# Fitting a minibinder to an arginine-rich site

An arginine on a helix of the target, a bacterial YlxR domain-containing protein, meets acidic, polar and hydrophobic binder side chains all at once. Its charged tip can form salt bridges and hydrogen bonds, while its hydrocarbon stem offers a surface for packing.

Target sequence: MAREHIPSACPEPSSLPGPVRTCVGCRKRAAKNELVRVTVGSDAHGHPAVVPDPAATAPGRGAHLHPTMECYDLAVRRKAFGRALRVTTGLSSAPVGEYLGSADGTAPHPRSTDRDWSSSS

Starting minibinder, 74 residues: DLAYYIDQLEIALEQGNDQAIEYNVKRILSILKENRAQGEEPEEPDPYDIEYVKIILINYGIYEKYKKYFDEYQ

This is the structural model for those sequences.
Amino acid sequence: MAREHIPSACPEPSSLPGPVRTCVGCRKRAAKNELVRVTVGSDAHGHPAVVPDPAATAPGRGAHLHPTMECYDLAVRRKAFGRALRVTTGLSSAPVGEYLGSADGTAPHPRSTDRDWSSSS
Amino acid sequence: DLAYYIDQLEIALEQGNDQAIEYNVKRILSILKENRAQGEEPEEPDPYDIEYVKIILINYGIYEKYKKYFDEYQ
């Protein structure tokens, strides 16, 4: 009769049993699947920019970010996108911000209005 | 770890504290050198390597002042 404890394969929030990356915004490590990959691409005007790569298929160097506006703002303030992507010239980060805004929408209805009247309770 | 010292380096850069900048640059490079000497290469890319730190100093316009420490790392 054995009293061996066989742990389940369930991951703990602080235990990361898969590919792990560092969020360039908050600088904390997280499972790769909890982060969005970003890479160098072009903005709508054809200028160099940081673009989201949620399928993680773009070739070349990437960086990873929690898909929250908080970590995005941190990365912008810390110039982390250019540093992690090894680009010393300016990079627009607007494509990532727009991606997070559209993906972070919790309203199920596609015709959401401005939120400037949300309750101040 | 490396994230802690990178945070401290940025704080020192914002304060203009040359002694703290130098301390944290040396600390970071020492940790990177120890990692390389142990022969363990991370399986996953980590944004924090010698180039990341160089770019921070370039962004603040002071890389040339500390270049000698980076040359010794190579």

Every structure and outcome here is predicted, and none comes from a measurement.

That arginine is target Arg83, initially met by binder Glu10 from helix 1 and Tyr52, Ile55, Ile56 and Asn59 from helix 3. A binder loop carrying Pro47, Tyr48 and Asp49 reaches target Thr22, Arg27 and Arg86. Each variant makes one mutation in the incumbent, the best binder so far, and is compared with it.

## Ile56Met

What happens when branched Ile56 in helix 3 becomes flexible methionine?

Result: Predicted binding is essentially unchanged, and isoleucine stays. Either side chain rests against target Arg83. Binder Glu10 gains packing and Glu14 a salt bridge with target Arg78, without evident benefit.

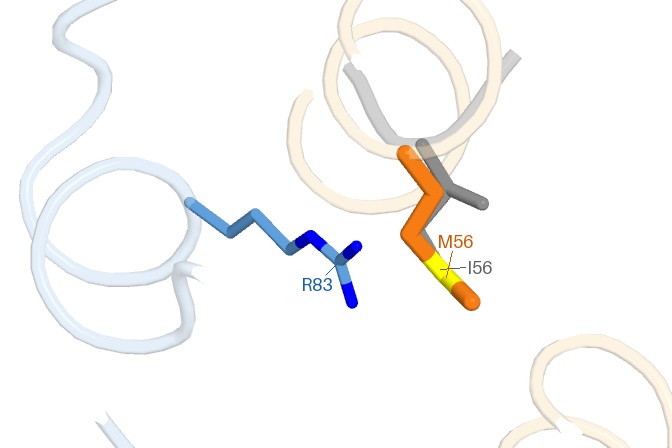
Ile56Met beside target Arg83, with the old side chain gray, the new one orange and the target blue. Only one of the repeated predictions is pictured each time, with dashes for its possible hydrogen bonds; the description keeps to bonds found in a majority of the models.

## Pro47Asp

How does this basic site receive an aspartate in place of the loop's Pro47?

Result: The mutation is predicted to impair binding. Proline lies against target Thr22 and makes a backbone hydrogen bond to Arg86, whereas the variant cannot be placed reliably. Proline's ring may hold the loop in shape.

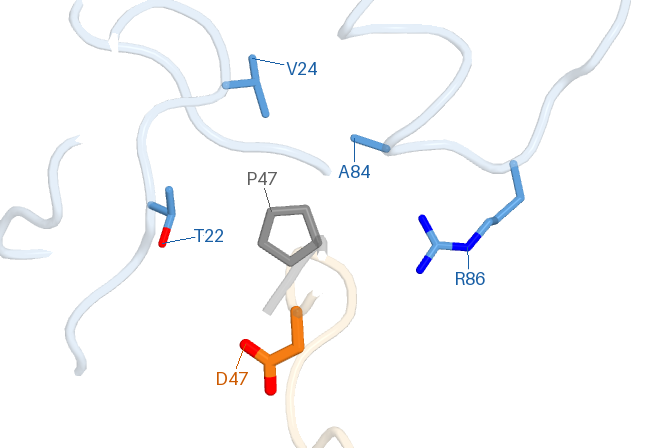
Pro47Asp with target Thr22, Val24, Ala84 and Arg86.

## Asn35Arg

Does exchanging Asn35 in helix 2 for arginine matter?

Result: Predicted binding is stronger, and this variant becomes the incumbent. Neither residue keeps steady contact with the target, and binder Tyr48 loses its hydrogen bond to target Arg27. The contacts do not explain the gain.

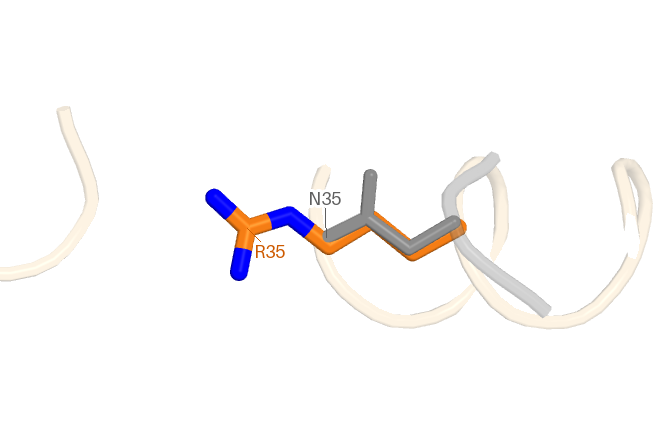
Asn35Arg, with no target residue near enough to draw.

## Asn59Asp

What if Asn59 in helix 3 becomes aspartate, similar in size but charged?

Result: Predicted binding is weaker. Asparagine leans on target Lys79 and hydrogen-bonds to Arg83. Aspartate forms a salt bridge with Arg83 but gives up Lys79, and the bridge may not repay the cost of stripping water from a charge.

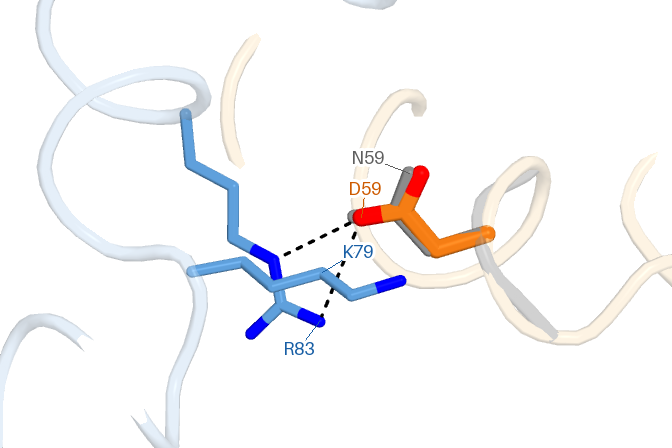
Asn59Asp with target Lys79 and Arg83, the old binder overlaid on the new pose.

## Glu10His

Can histidine stand in for Glu10 in helix 1?

Result: The mutation is predicted to impair binding severely. Glutamate forms salt bridges with target Arg27, Arg78 and Arg83, while the variant has no dependable bound arrangement. A mostly neutral ring probably cannot replace that negative charge.

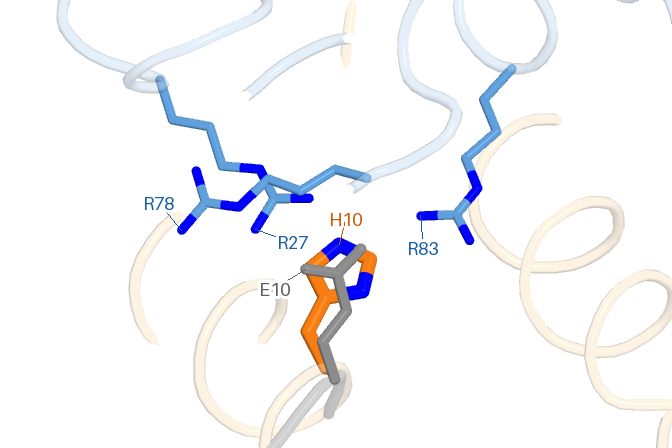
Glu10His overlaid on the earlier pose, with target Arg27, Arg78 and Arg83.

## Asp49Leu

What follows when the loop's Asp49 becomes hydrophobic leucine?

Result: Predicted binding is much weaker. Aspartate pairs with target Arg86 in a salt bridge that leucine cannot make. That loss is a plausible cause, though the variant's placement is uncertain.

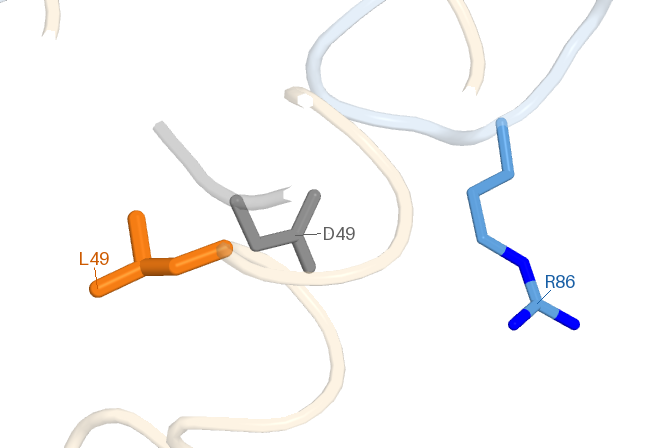
Asp49Leu beside target Arg86.

## Ala3Leu

What does the extra bulk of leucine do at Ala3 in helix 1?

Result: It is predicted to improve binding greatly, and Leu3 joins Arg35 in the incumbent. Both alanine and leucine only graze target Arg27, and binder Pro47 loses its packing against target Thr22 and Val24. These contacts leave so large a gain unexplained.

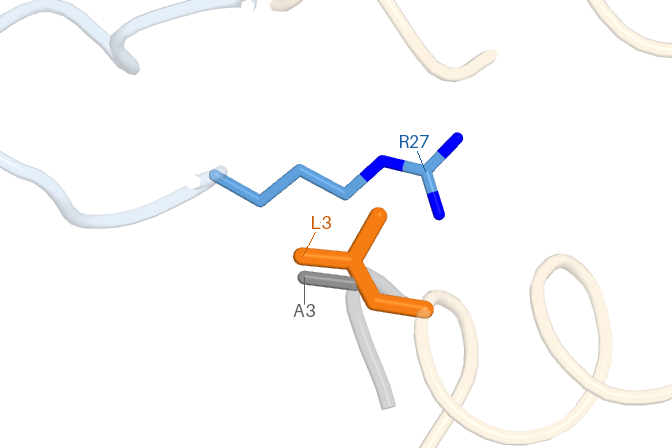
Ala3Leu beside target Arg27.

## Ile56Met with Leu3 and Arg35

How does Ile56Met fare in a binder that now carries Leu3 and Arg35?

Result: Predicted binding is stronger, and Met56 is kept. Like isoleucine, it lies against target Arg83. Binder Glu10 loses its salt bridge to target Arg27, and binder Tyr52 its packing against target Ala84. No added contact accounts for the gain, but the earlier neutral outcome suggests that the surrounding sequence matters.

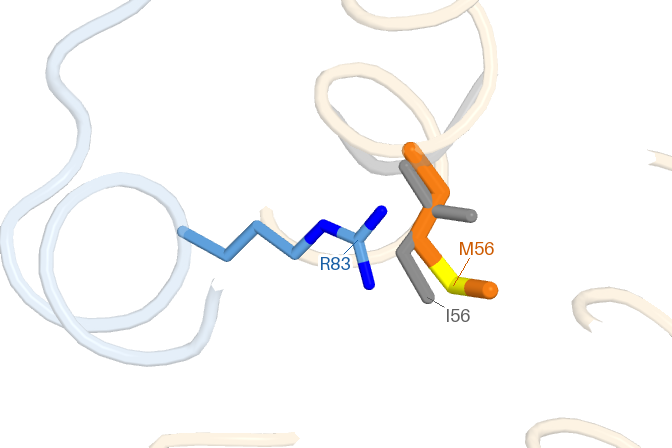
Ile56Met next to target Arg83.

## Ile6Gly

What happens if glycine replaces Ile6 in helix 1, removing its side chain?

Result: Predicted binding is far weaker. Isoleucine merely brushes target Arg27, yet the variant has no well-defined position on the target. Glycine may destabilize the helix or leave a gap in the binder's own packing.

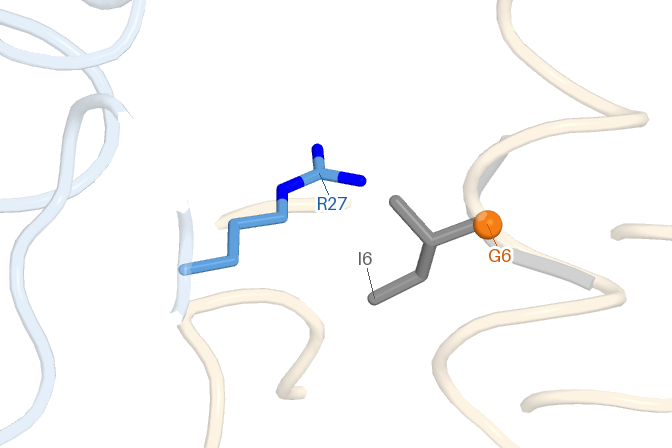
Ile6Gly overlaid on the earlier pose, with target Arg27.

## Asn59Glu

Does glutamate, a longer acid than aspartate, suit the place of Asn59?

Result: The mutation is predicted to impair binding. The hydrogen bond to target Arg83 gives way to packing and a salt bridge with the same residue. Since both acids make that bridge and fall behind, this position seems to prefer the neutral amide.

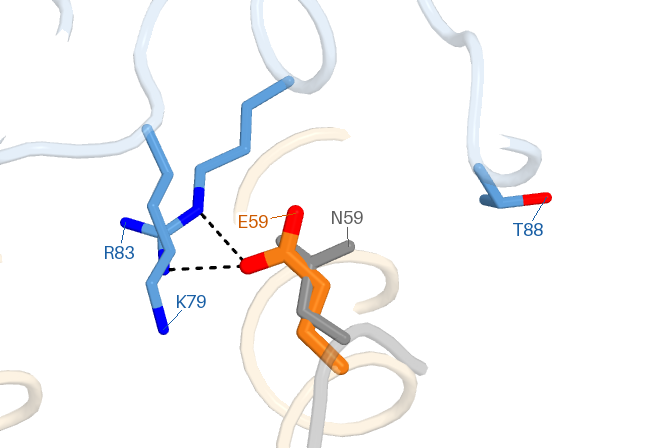
Asn59Glu with target Lys79, Arg83 and Thr88.

## Glu10Trp

What comes of trading the charge of Glu10 for tryptophan's broad ring system?

Result: Predicted binding is much weaker. The incumbent's salt bridge to target Arg83 disappears, and tryptophan settles against Arg78. As with histidine, the missing negative charge is a likely cause.

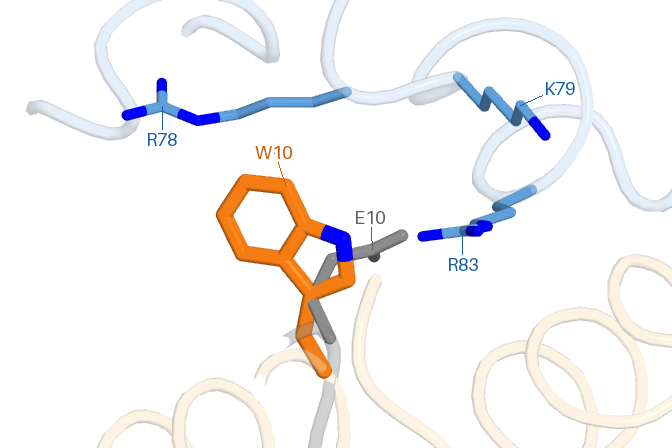
Glu10Trp with target Arg78, Lys79 and Arg83.

## Pro47Glu

How does the loop respond to glutamate in place of Pro47?

Result: This mutation is predicted to impair binding sharply. The incumbent's proline touches target Ala84 and keeps its backbone hydrogen bond to Arg86. With glutamate, as with aspartate, no trustworthy complex emerges, perhaps because the loop loosens.

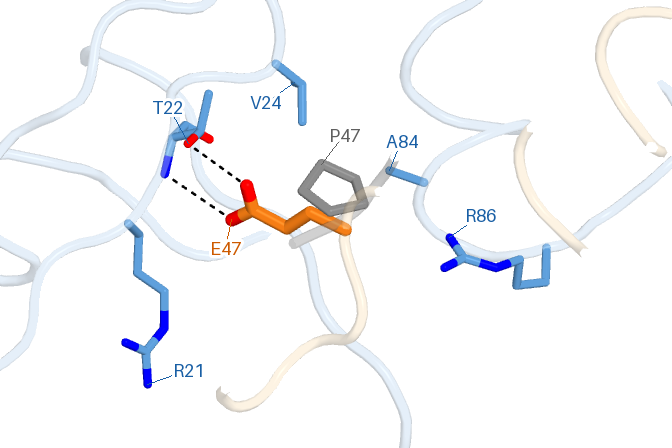
Pro47Glu with target Arg21, Thr22, Val24, Ala84 and Arg86.

## Pro47Trp

And if Pro47 becomes large, uncharged tryptophan?

Result: Predicted binding is far weaker. Tryptophan meets target Thr22 but loses the Ala84 packing and the backbone bond to Arg86. New contacts from binder Glu10 to target Arg27 and binder Asn59 to target Lys79 do not compensate. Acidic and aromatic replacements alike point to a need for proline's shape.

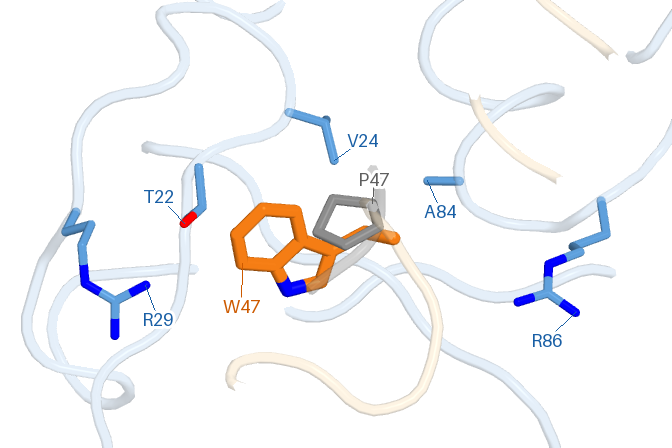
Pro47Trp with target Thr22, Val24, Arg29, Ala84 and Arg86.

## Tyr48Glu

What is the effect of turning the loop's aromatic Tyr48 into glutamate?

Result: The change is predicted to impair binding greatly. Tyrosine rests against target Arg27, while the variant's binding geometry is unresolved. An opposite charge apparently cannot substitute for the ring's surface.

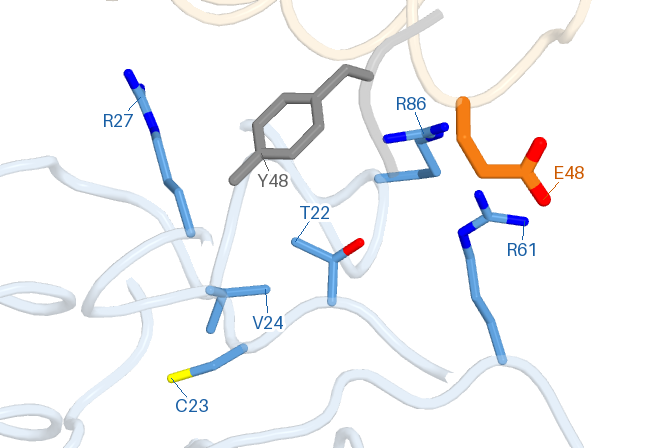
Tyr48Glu overlaid on the earlier pose, with target residues including Thr22, Arg27 and Arg86.

## Asp49Glu

Does lengthening Asp49 to glutamate, with its charge intact, make a difference?

Result: Predicted binding is much weaker. Aspartate bridges to target Arg86, but glutamate yields no reliable arrangement. Together with the leucine variant, this suggests that both charge and reach matter.

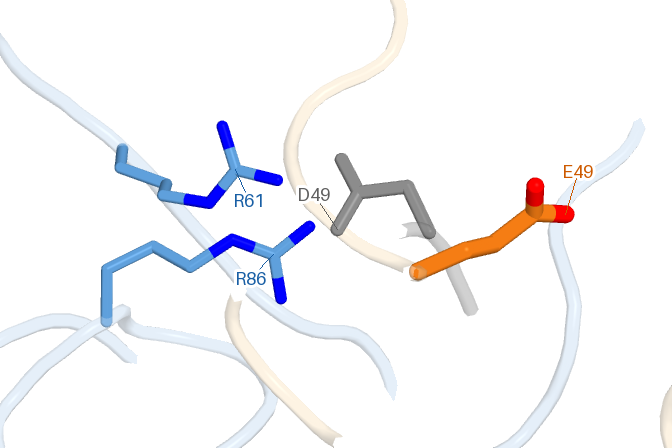
Asp49Glu overlaid on the earlier pose, with target Arg61 and Arg86.

## Tyr48Arg

Can arginine, with its flat, charged tip, take over from Tyr48?

Result: Predicted binding weakens steeply. The ring that lies against target Arg27 is gone, and the variant's placement is doubtful. Repulsion may contribute, but glutamate also fares poorly, so losing the ring is the simpler inference.

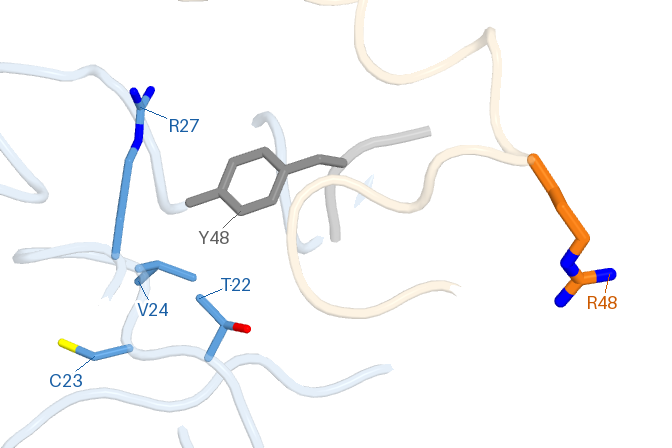
Tyr48Arg overlaid on the earlier pose, with target Thr22, Cys23, Val24 and Arg27.

## Leu3Phe

What happens when Leu3 becomes aromatic phenylalanine?

Result: The mutation is predicted to improve binding, and Phe3 enters the incumbent. Leucine by now packs against target Arg27, and phenylalanine does likewise, while binder Tyr48 loses that contact. An aromatic face may suit arginine's flat, positive tip better.

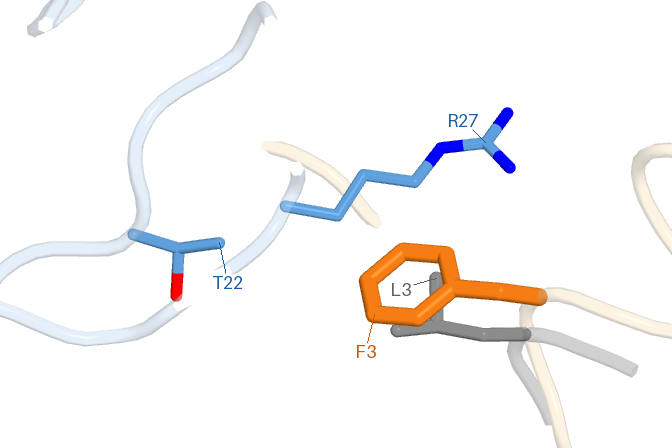
Leu3Phe with target Thr22 and Arg27.

## Phe3Ser

How does small, polar serine compare with Phe3?

Result: Predicted binding is far weaker. Packing against target Arg27 dwindles to a glancing touch. Binder Glu10 switches a salt bridge from target Lys79 to Arg27, and binder Pro47 shifts from target Val24 to Thr22. Binder Tyr52 regains target Ala84, while binder Ile58 loses target Thr88. With alanine also trailing leucine, position 3 appears to reward hydrophobic bulk.

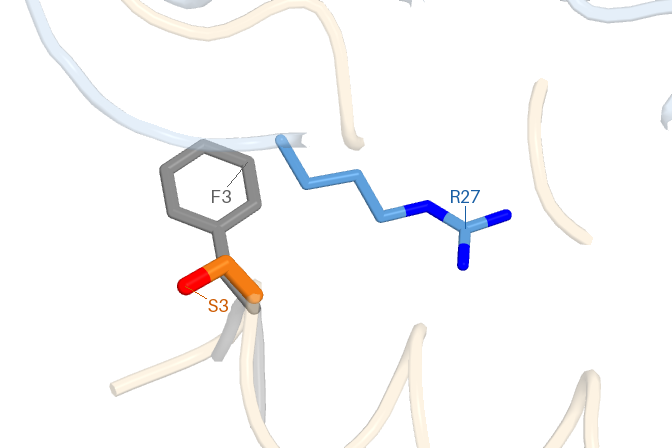
Phe3Ser with target Arg27, the old binder overlaid on the new pose.

## What this target wants from a binder

The best design carries Ala3Phe, Asn35Arg and Ile56Met, and its predicted binding is much stronger than that of the starting minibinder.

Final sequence: DLFYYIDQLEIALEQGNDQAIEYNVKRILSILKERRAQGEEPEEPDPYDIEYVKIMLINYGIYEKYKKYFDEYQ

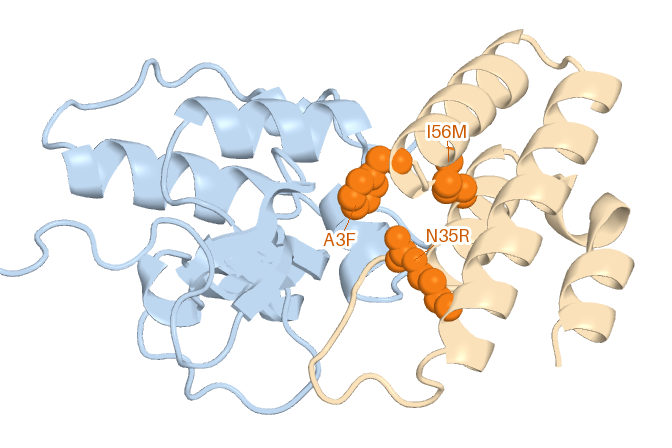
The final complex, with the target pale blue, the binder pale orange and side chains that differ from the start as orange spheres.

The predictions favor precisely placed acids. Binder Glu10 pairs with target Lys79 and Arg83, and the short Asp49 with target Arg86. Binder Asp7 also bridges to target Arg27, and binder Glu44 to target Arg21 and Arg29, though no variant tests either.

They also favor packing against the arginines. Binder position 3 does best with a large hydrophobic residue, especially phenylalanine, against target Arg27. Binder Tyr52, Ile55 and Met56 gather around target Arg83, with neutral Asn59 supplying a hydrogen bond. The binder's loop prefers rigid Pro47, against target Val24 and Ala84, and aromatic Tyr48, against target Thr22. Binder Arg35 is favored for no evident reason, and Met56 only in the later background.

The predictions argue against small residues at binder position 3, glycine at 6, loss of the acid at 10, and replacement of Pro47, Tyr48 or Asp49. They also discourage adding acids simply because the target is basic: at positions 47, 48 and 59, every acid tried weakens predicted binding.